Q: The target is an alpha-carbonic anhydrase domain-containing protein from Ditrysia: MENRIVNFNPMRVKPNKTVTDAEQISRLRPSQSPLAISLSRCPQWSSLDTLQFKGYWDNEVNGILLNNGSTAYFTFESEVRPILRGGPLIGEYVFEQMHFHWSVDDFSGCEHLLDGQGYAAECHFVHYNSKYESMEAAVGHPDGLAVVGFLLEAVDVPNPRFDRLVEGFERIKKSEHSVRVTSESLSWMDSDDLQEGNYVTYKGSLTTPPYTECVTWIIYEKPVHIGTEQLGLLRQLEGPDSIPIERNVRPTQRHPPGHSVIYVKQVKSKL

The starting design is a 72-residue minibinder: MTLREELFDEASRLVRRARRAGDRELLERLFRLFFDAAGLDDDDPDDRAEIRELMRIAERLERDFDDEQRRR

Folding the sequences together gives this model.
């Protein structure tokens, strides 16, 4: 219901009554994810509210880093979770987990492509809409999840902000192994770029089965640097067959006709 | 500035007010307007007419919101 403003009807100019023009309706409809996005073709939005990340780094909080057989997967042990709000989001979204996608080389590890640029990995911060009871309930709804994506560029120099996280990778090489870590594992993303950096946003899907169309995507344009050797530890994680997970990216999906990706230029807080 | 950019600017001001008021229904209508407008071509006469209609809708939403805020 919330995604239908049928009673205000004017969103759908209709020669015939209830607008059922598939092209009109498809502009709102989610796509499959990931997408290859041409920034110059995206409408720009520079007056949108700033994204707000609350509670990710306030205190050191215990967490679990898990090799779930497909990726490195981080979640908190605390009932009190970080909150994402603002930007393209309505209401508050509760942080659920962080995970990674990568490939066999440093150029094909991203799921999303911005202007055809491929990087070594993509990291997803997954949140569920607090109006739903849980992550599991939220995935059943088009406004159920918000996922913030960061593109990871491999560089020669190690990034010390990843040190705590990569120490965990060395301890979870086997499928279903886990290690206790802290919220410092998330500190690598804490920067002015969260509030000042540009991103693209669109309605899309999970990039893993069952590919449910429940995600508001937020993909930051500027890559985060990670050391080549630090990233290499992800490629050593083993799947259920005890073989290294060499790739876990989904190919880019076709844009539905009329589907829109918006390029958001964030506005700095000034006075 | 394109018509679409004008709509984005005007509607974004209303988004900020709707957030402060906690008006989720208005927020949903405004974001639907944004995504509908994002798919339109400012160079196409039919699409420009549709953008103008979306602007009229945003103006009505603002008037209704203003009236509710006065009544509280």
């Amino acid at each position: 219901m919330e995604n239908r403003i049928v009673n205000f009807n004017p969103m759908r100019v209709k020669p015939n009554k209830t607008v059922t023009d598939a092209e009109q309706i498809s502009r709102l409809r989610p796509s499959q994810s990931p997408l290859a996005i041409s920034l110059s073709r995206c409408p720009q939005w520079s007056s949108l509210d700033t994204l707000q990340f609350k509670g990710y780094w306030d205190n050191e909080v215990n967490g679990i880093l898990l090799n779930n057989g497909s990726t490195a997967y981080f979640t908190f042990e605390s009932e009190v979770r970080p909150i994402l709000r603002g930007g393209p989001l309505i209401g508050e979204y509760v942080f659920e987990q962080m995970h990674f996608h990568w490939s066999v080389d440093d150029f094909s590890g991203c799921e999303h492509l911005l202007d055809g640029q491929g990087y070594a990995a993509e990291c997803h911060f997954v949140h569920y809409n607090s109006k739903y009871e849980s992550m599991e309930a939220a995935v059943g709804h088009p406004d159920g999840l918000a996922v913030v994506g960061f593109l990871l560029e491999a560089v020669d120099v190690p990034n010390p902000r990843f040190d705590r996280l990569v120490e965990g990778f060395e301890r979870i090489k086997k499928s279903e192994h886990s290690v206790r870590v802290t919220s410092e594992s998330l500190s690598w993303m804490d920067s002015d770029d969260l509030q000042e950096g540009n991103y693209v946003t669109y309605k899309g899907s999970l990039t893993t089965p069952p590919y449910t169309e429940c995600v508001t995507w937020i993909i930051y344009e500027k890559p985060v640097h990670i050391g080549t050797e630090q990233l290499g530890l992800l490629r050593q994680l083993e799947g259920p067959d005890s073989i290294p997970i060499e790739r876990n990216v989904r190919p880019t999906q076709r844009h539905p006709p009329g589907h829109s990706v918006i390029y958001v230029k964030q506005v700095k807080s000034k006075l | 500035m394109t018509l679409r950019e004008e709509l984005f600017d005007e509607a974004s001001r209303l988004v900020r007010r709707a957030r402060r008021a906690g008006d989720r229904e208005l927020l949903e209508r405004l974001f639907r307007l944004f995504f509908d407008a994002a798919g339109l071509d400012d160079d196409d006469p039919d699409d420009r007419a549709e953008i103008r209609e979306l602007m009229r809708i945003a103006e009505r939403l603002e008037r209704d919101f203003d009236d509710e805020q006065r009544r509280r």

How does it sit?

A: Every structure and effect described here is computed rather than measured. The binder leans mainly on its first two helices. Its F8, F31 and F34 gather around target W45, L27 and F31 touch target I90, and F35 rests on target L28 and I262. Binder R16 and R19 form salt bridges with target D49.

Q: The first round is R24->H. What happens?

A: The design ranks better and becomes the running best. In helix 2, R24 lies against target I90 but near the like charge of target K131. Histidine, mostly neutral, keeps the I90 contact and plausibly relieves that repulsion. The pose also shifts, with binder D47 gaining a salt bridge to target K14 and binder R16 losing its own to D49.

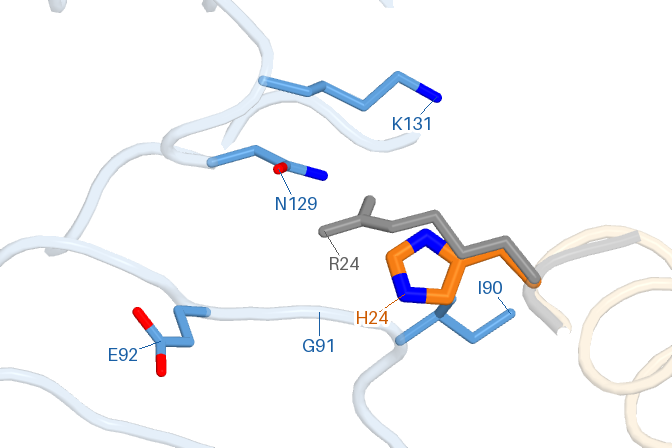
R24->H near target I90 and K131, with the old side chain gray, the new one orange and target residues blue. In every panel, a dashed line is a polar contact in that particular model; the text follows the consensus of the predictions, so the two can differ.

Q: What about L27->I, also in helix 2?

A: It is predicted to bind more weakly, so leucine stays. Both side chains touch target I90, but elsewhere binder F8 loses target Q44 and binder F35 loses a backbone hydrogen bond to target S260, despite some new packing. Isoleucine branches closer to the backbone, which may seat the helix less well.

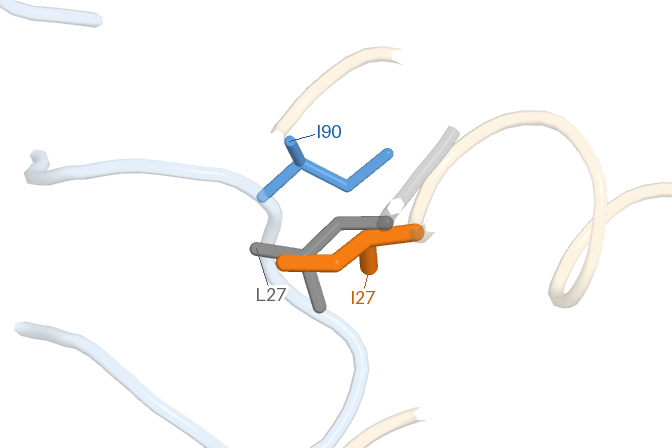
L27->I beside target I90.

Q: And V15->R/F35->Q/L40->W/D47->W together?

A: This variant ranks far lower and is dropped. No reliable binding arrangement emerges, so its contacts cannot be read. The replacements remove F35's ring from target L28 and I262, take away the partner of target K14, and add bulk at binder positions 15 and 40, which previously only grazed the target. No single one can be blamed.

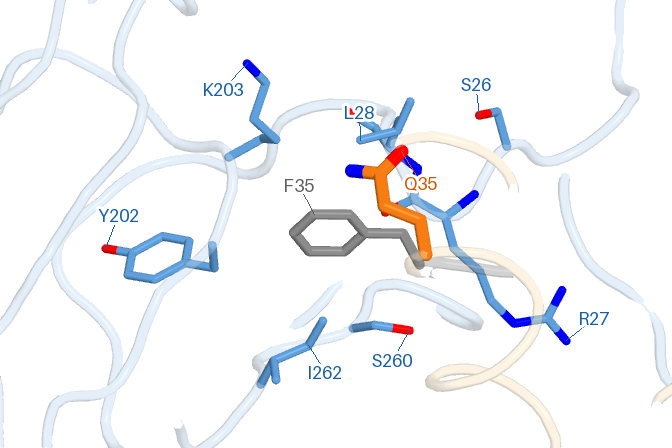
F35->Q near target L28, S260 and I262, with the variant laid onto the earlier design's pose.

Q: How does D47->E fare in helix 3?

A: It ranks worse, and aspartate is kept. The binder's D47 pairs with target K14, whereas glutamate finds no lasting partner. The charge is the same, so the extra carbon may put it out of position.

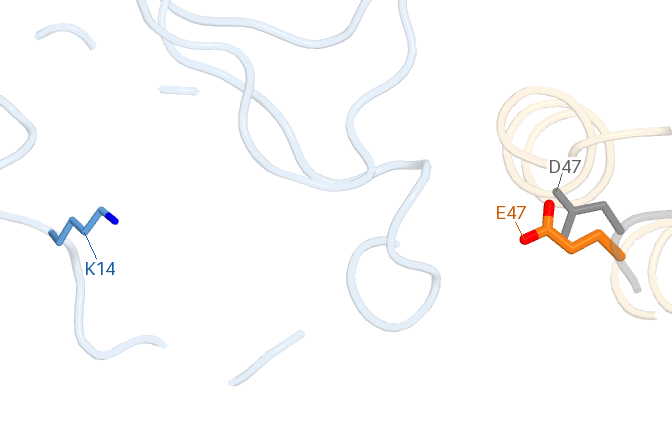
D47->E with target K14.

Q: What does F34->A do?

A: The design is predicted to bind more tightly and takes over as the running best. Alanine in helix 2 still touches target W45, while binder F8 and S12 gain hydrogen bonds involving the backbone at target W45 and S47. Removing the ring may let helix 1 settle closer. The salt bridge to target K14 disappears, so it seems dispensable here.

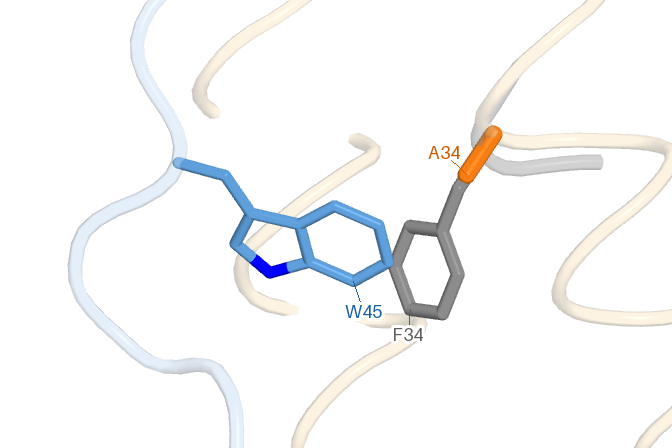
F34->A next to target W45.

Q: And its neighbor, F35->I?

A: That ranks lower and is not kept. Phenylalanine lies against target I262 and makes a backbone hydrogen bond with target S260. Isoleucine merely brushes target L28 and S260, and the pose moves. Hydrophobicity alone seems insufficient without the reach of a flat ring.

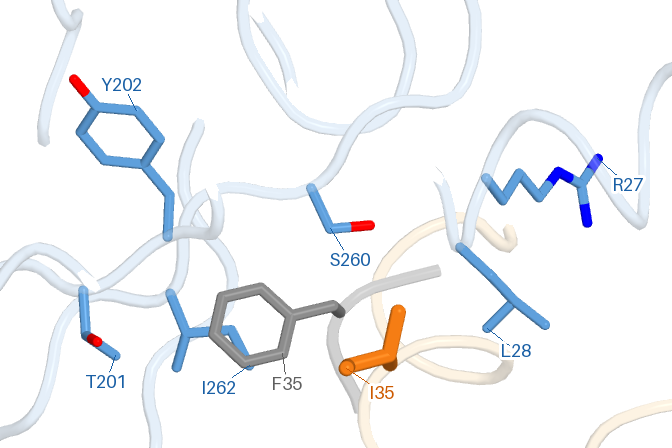
F35->I among target L28, T201, Y202, S260 and I262.

Q: What comes of R16->N/L27->I/E28->Y/R32->E?

A: Predicted binding is much weaker, and the running best stands. In helix 1, N16 hydrogen-bonds to target D49 but lacks arginine's salt bridge and its bond to the target S47 backbone. In helix 2, I27 and Y28 still touch target I90, E32 meets target S26, and the pose shifts. L27->I was unfavorable alone and may contribute, but the shares cannot be separated.

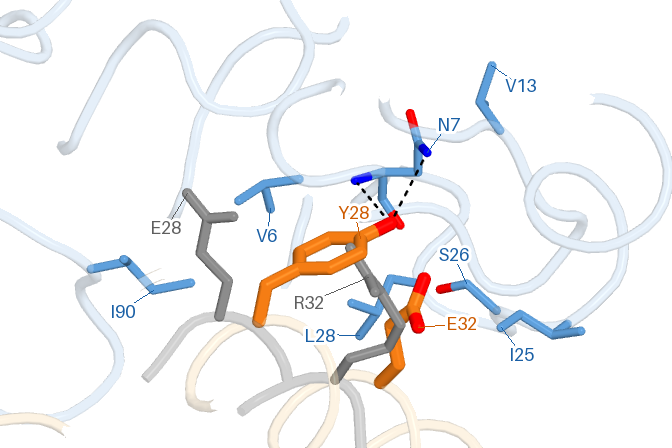
E28->Y/R32->E near target S26, L28 and I90.

Q: How about F8->Y/S12->G/E28->D/E53->R?

A: The design ranks higher, and all four carry forward in the running best. Y8 keeps target P43 and W45, trades Q44 for I262, and adds a backbone hydrogen bond with S47. G12 gives up serine's hydrogen bonds to target W45 and S47, but its small size may make room, since binder V15 now meets target W45 and L48.

D28 draws back from target I90 and no longer sits near the like charge of target D143. In helix 3, R53 bonds to the backbone of target E23, where glutamate had no steady partner. The credit belongs to the group.

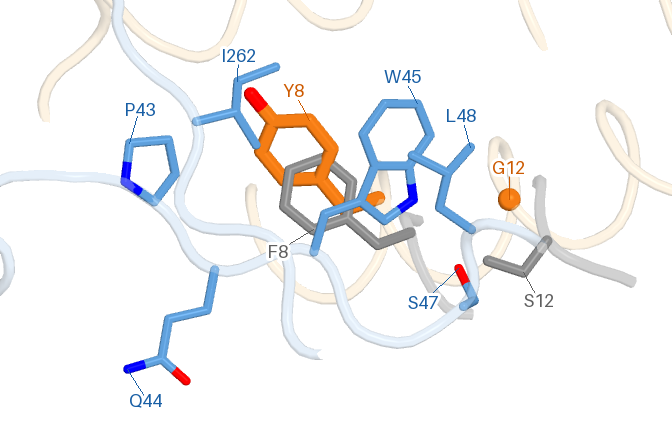
F8->Y/S12->G around target P43, W45, S47 and I262.

Q: Back at position 34, what does A34->Q give?

A: It ranks far worse, so alanine remains. Glutamine still touches target W45, but binder V15 loses target L48, and binder R29 loses bonds to target D21 and Q24. Since alanine also outranks phenylalanine, the likely reading is that this spot has little room, and burying a polar amide may add to the cost.

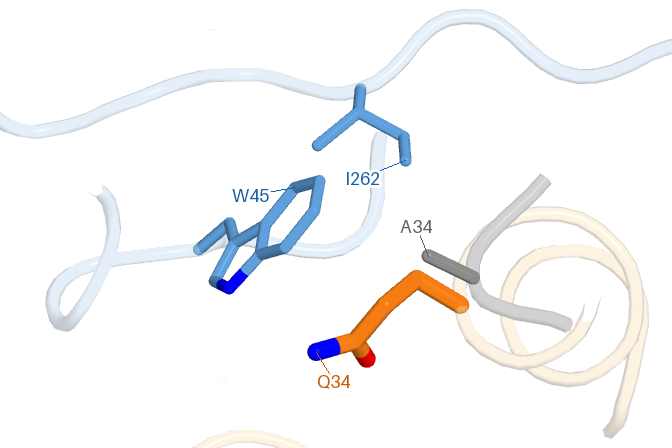
A34->Q beside target W45 and I262.

Q: What happens with R60->S in helix 3?

A: The ranking is about level, and the running best is unchanged. Serine loses arginine's packing on target V19 and its salt bridge with target E23. Binder R29 and R53 lose polar contacts too, which suggests that this part of the interface contributes little.

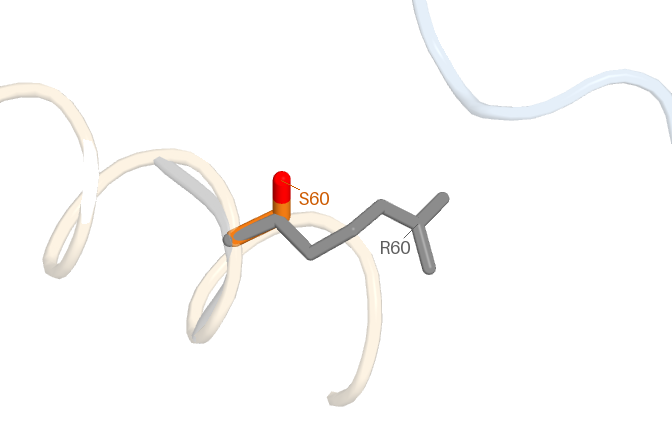
R60->S, with the old binder laid onto the new pose and no target residue close enough to draw.

Q: And D64->F, further along that helix?

A: Predicted binding hardly changes, so D64 stays. Aspartate touches target K17 and T18 and hydrogen-bonds to T18, while phenylalanine only rests on T18. Either those bonds are worth little or the ring's packing offsets them.

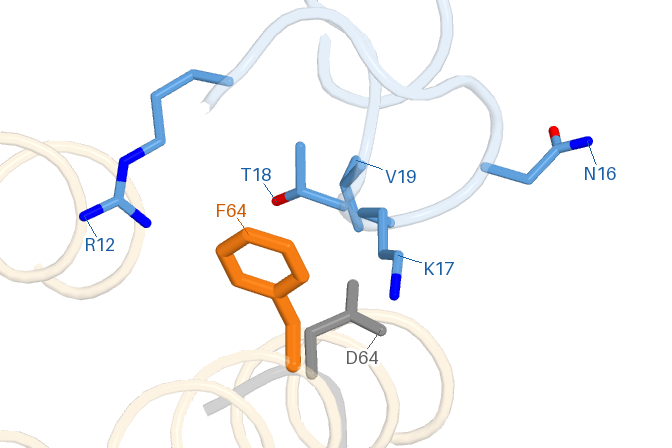
D64->F near target K17, T18 and V19.

Q: What about F35->Y?

A: It ranks about the same and is not adopted. In the running best, F35 lies among target L28, T201, Y202, K203 and I262. Tyrosine keeps them all, adding a hydrogen bond to T201 and a backbone one to S260, while binder I57 loses target Q24. The shared ring appears to matter more than the hydroxyl.

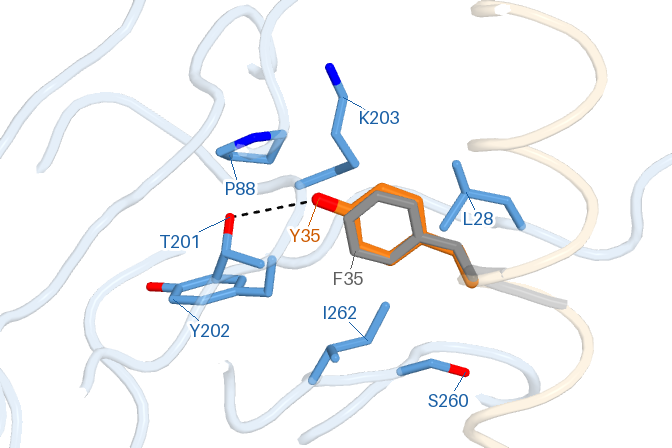
F35->Y among target L28, T201, Y202, K203 and I262.

Q: How does D28->E/R29->A/F35->W/D64->R turn out?

A: There is no clear change in rank, and the running best holds. The pose shifts, E28 returns to target I90, and W35 keeps phenylalanine's partners except target L28. A29 loses target D21 and Q24, and R64 loses target K17 and T18. Those polar contacts look expendable, though gains and losses could be cancelling.

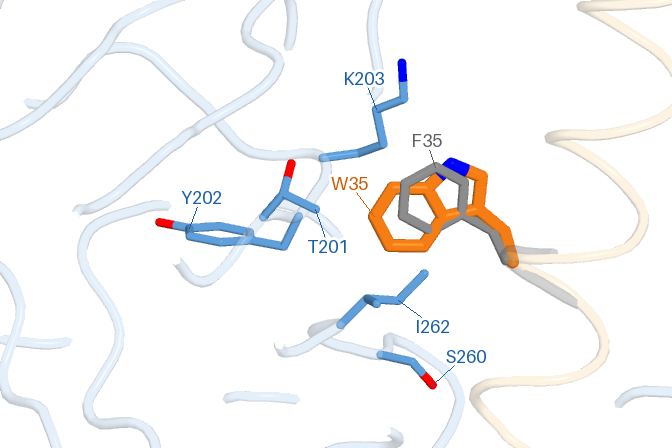
F35->W near target T201, Y202, K203 and I262, with the old binder laid onto the new pose.

Q: And R19->F in helix 1?

A: It is predicted to bind far more weakly and is discarded. Arginine forms a salt bridge with target D49, lies against target G86 and hydrogen-bonds to the backbone of target G87 and L89. Phenylalanine offers neither the charge nor the hydrogen-bond donors, and no dependable pose is found. R19 therefore looks like an anchor.

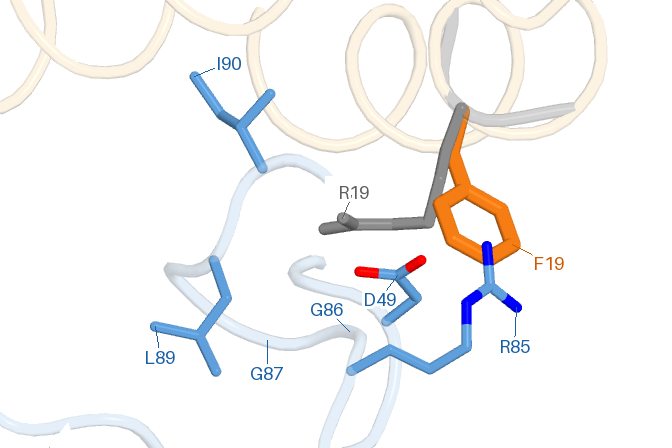
R19->F near target D49, G86, G87 and L89, with the variant laid onto the earlier design's pose.

Q: Which design is best overall?

A: The one from round eight, carrying F8->Y/S12->G/R24->H/E28->D/F34->A/E53->R. It ranks far better than the start, with a confidently predicted interface: MTLREELYDEAGRLVRRARRAGDHELLDRLFRLAFDAAGLDDDDPDDRAEIRRLMRIAERLERDFDDEQRRR

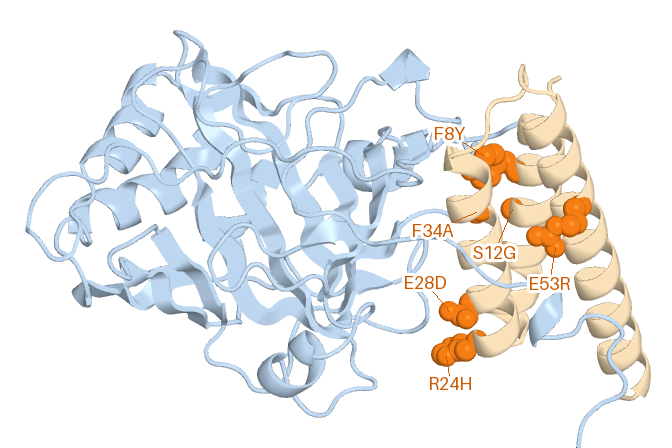
The final complex, target pale blue and binder pale orange, with side chains that differ from the start as orange spheres.

Q: So what does this target want from a binder?

A: The predictions favor a snug, largely nonpolar cover for target W45, made by binder Y8, V15, F31 and a small residue at 34. They favor arginine at binder 19 for target D49 and the nearby loop backbone, and an aromatic ring at 35 against target Y202 and I262. Beside target I90, leucine suits binder 27, and histidine outranks arginine at 24, near target K131.

They disfavor bulk at 34, isoleucine at 27 or 35, and trading R19 for a hydrophobic ring. The polar contacts of binder 60 and 64 appear largely optional.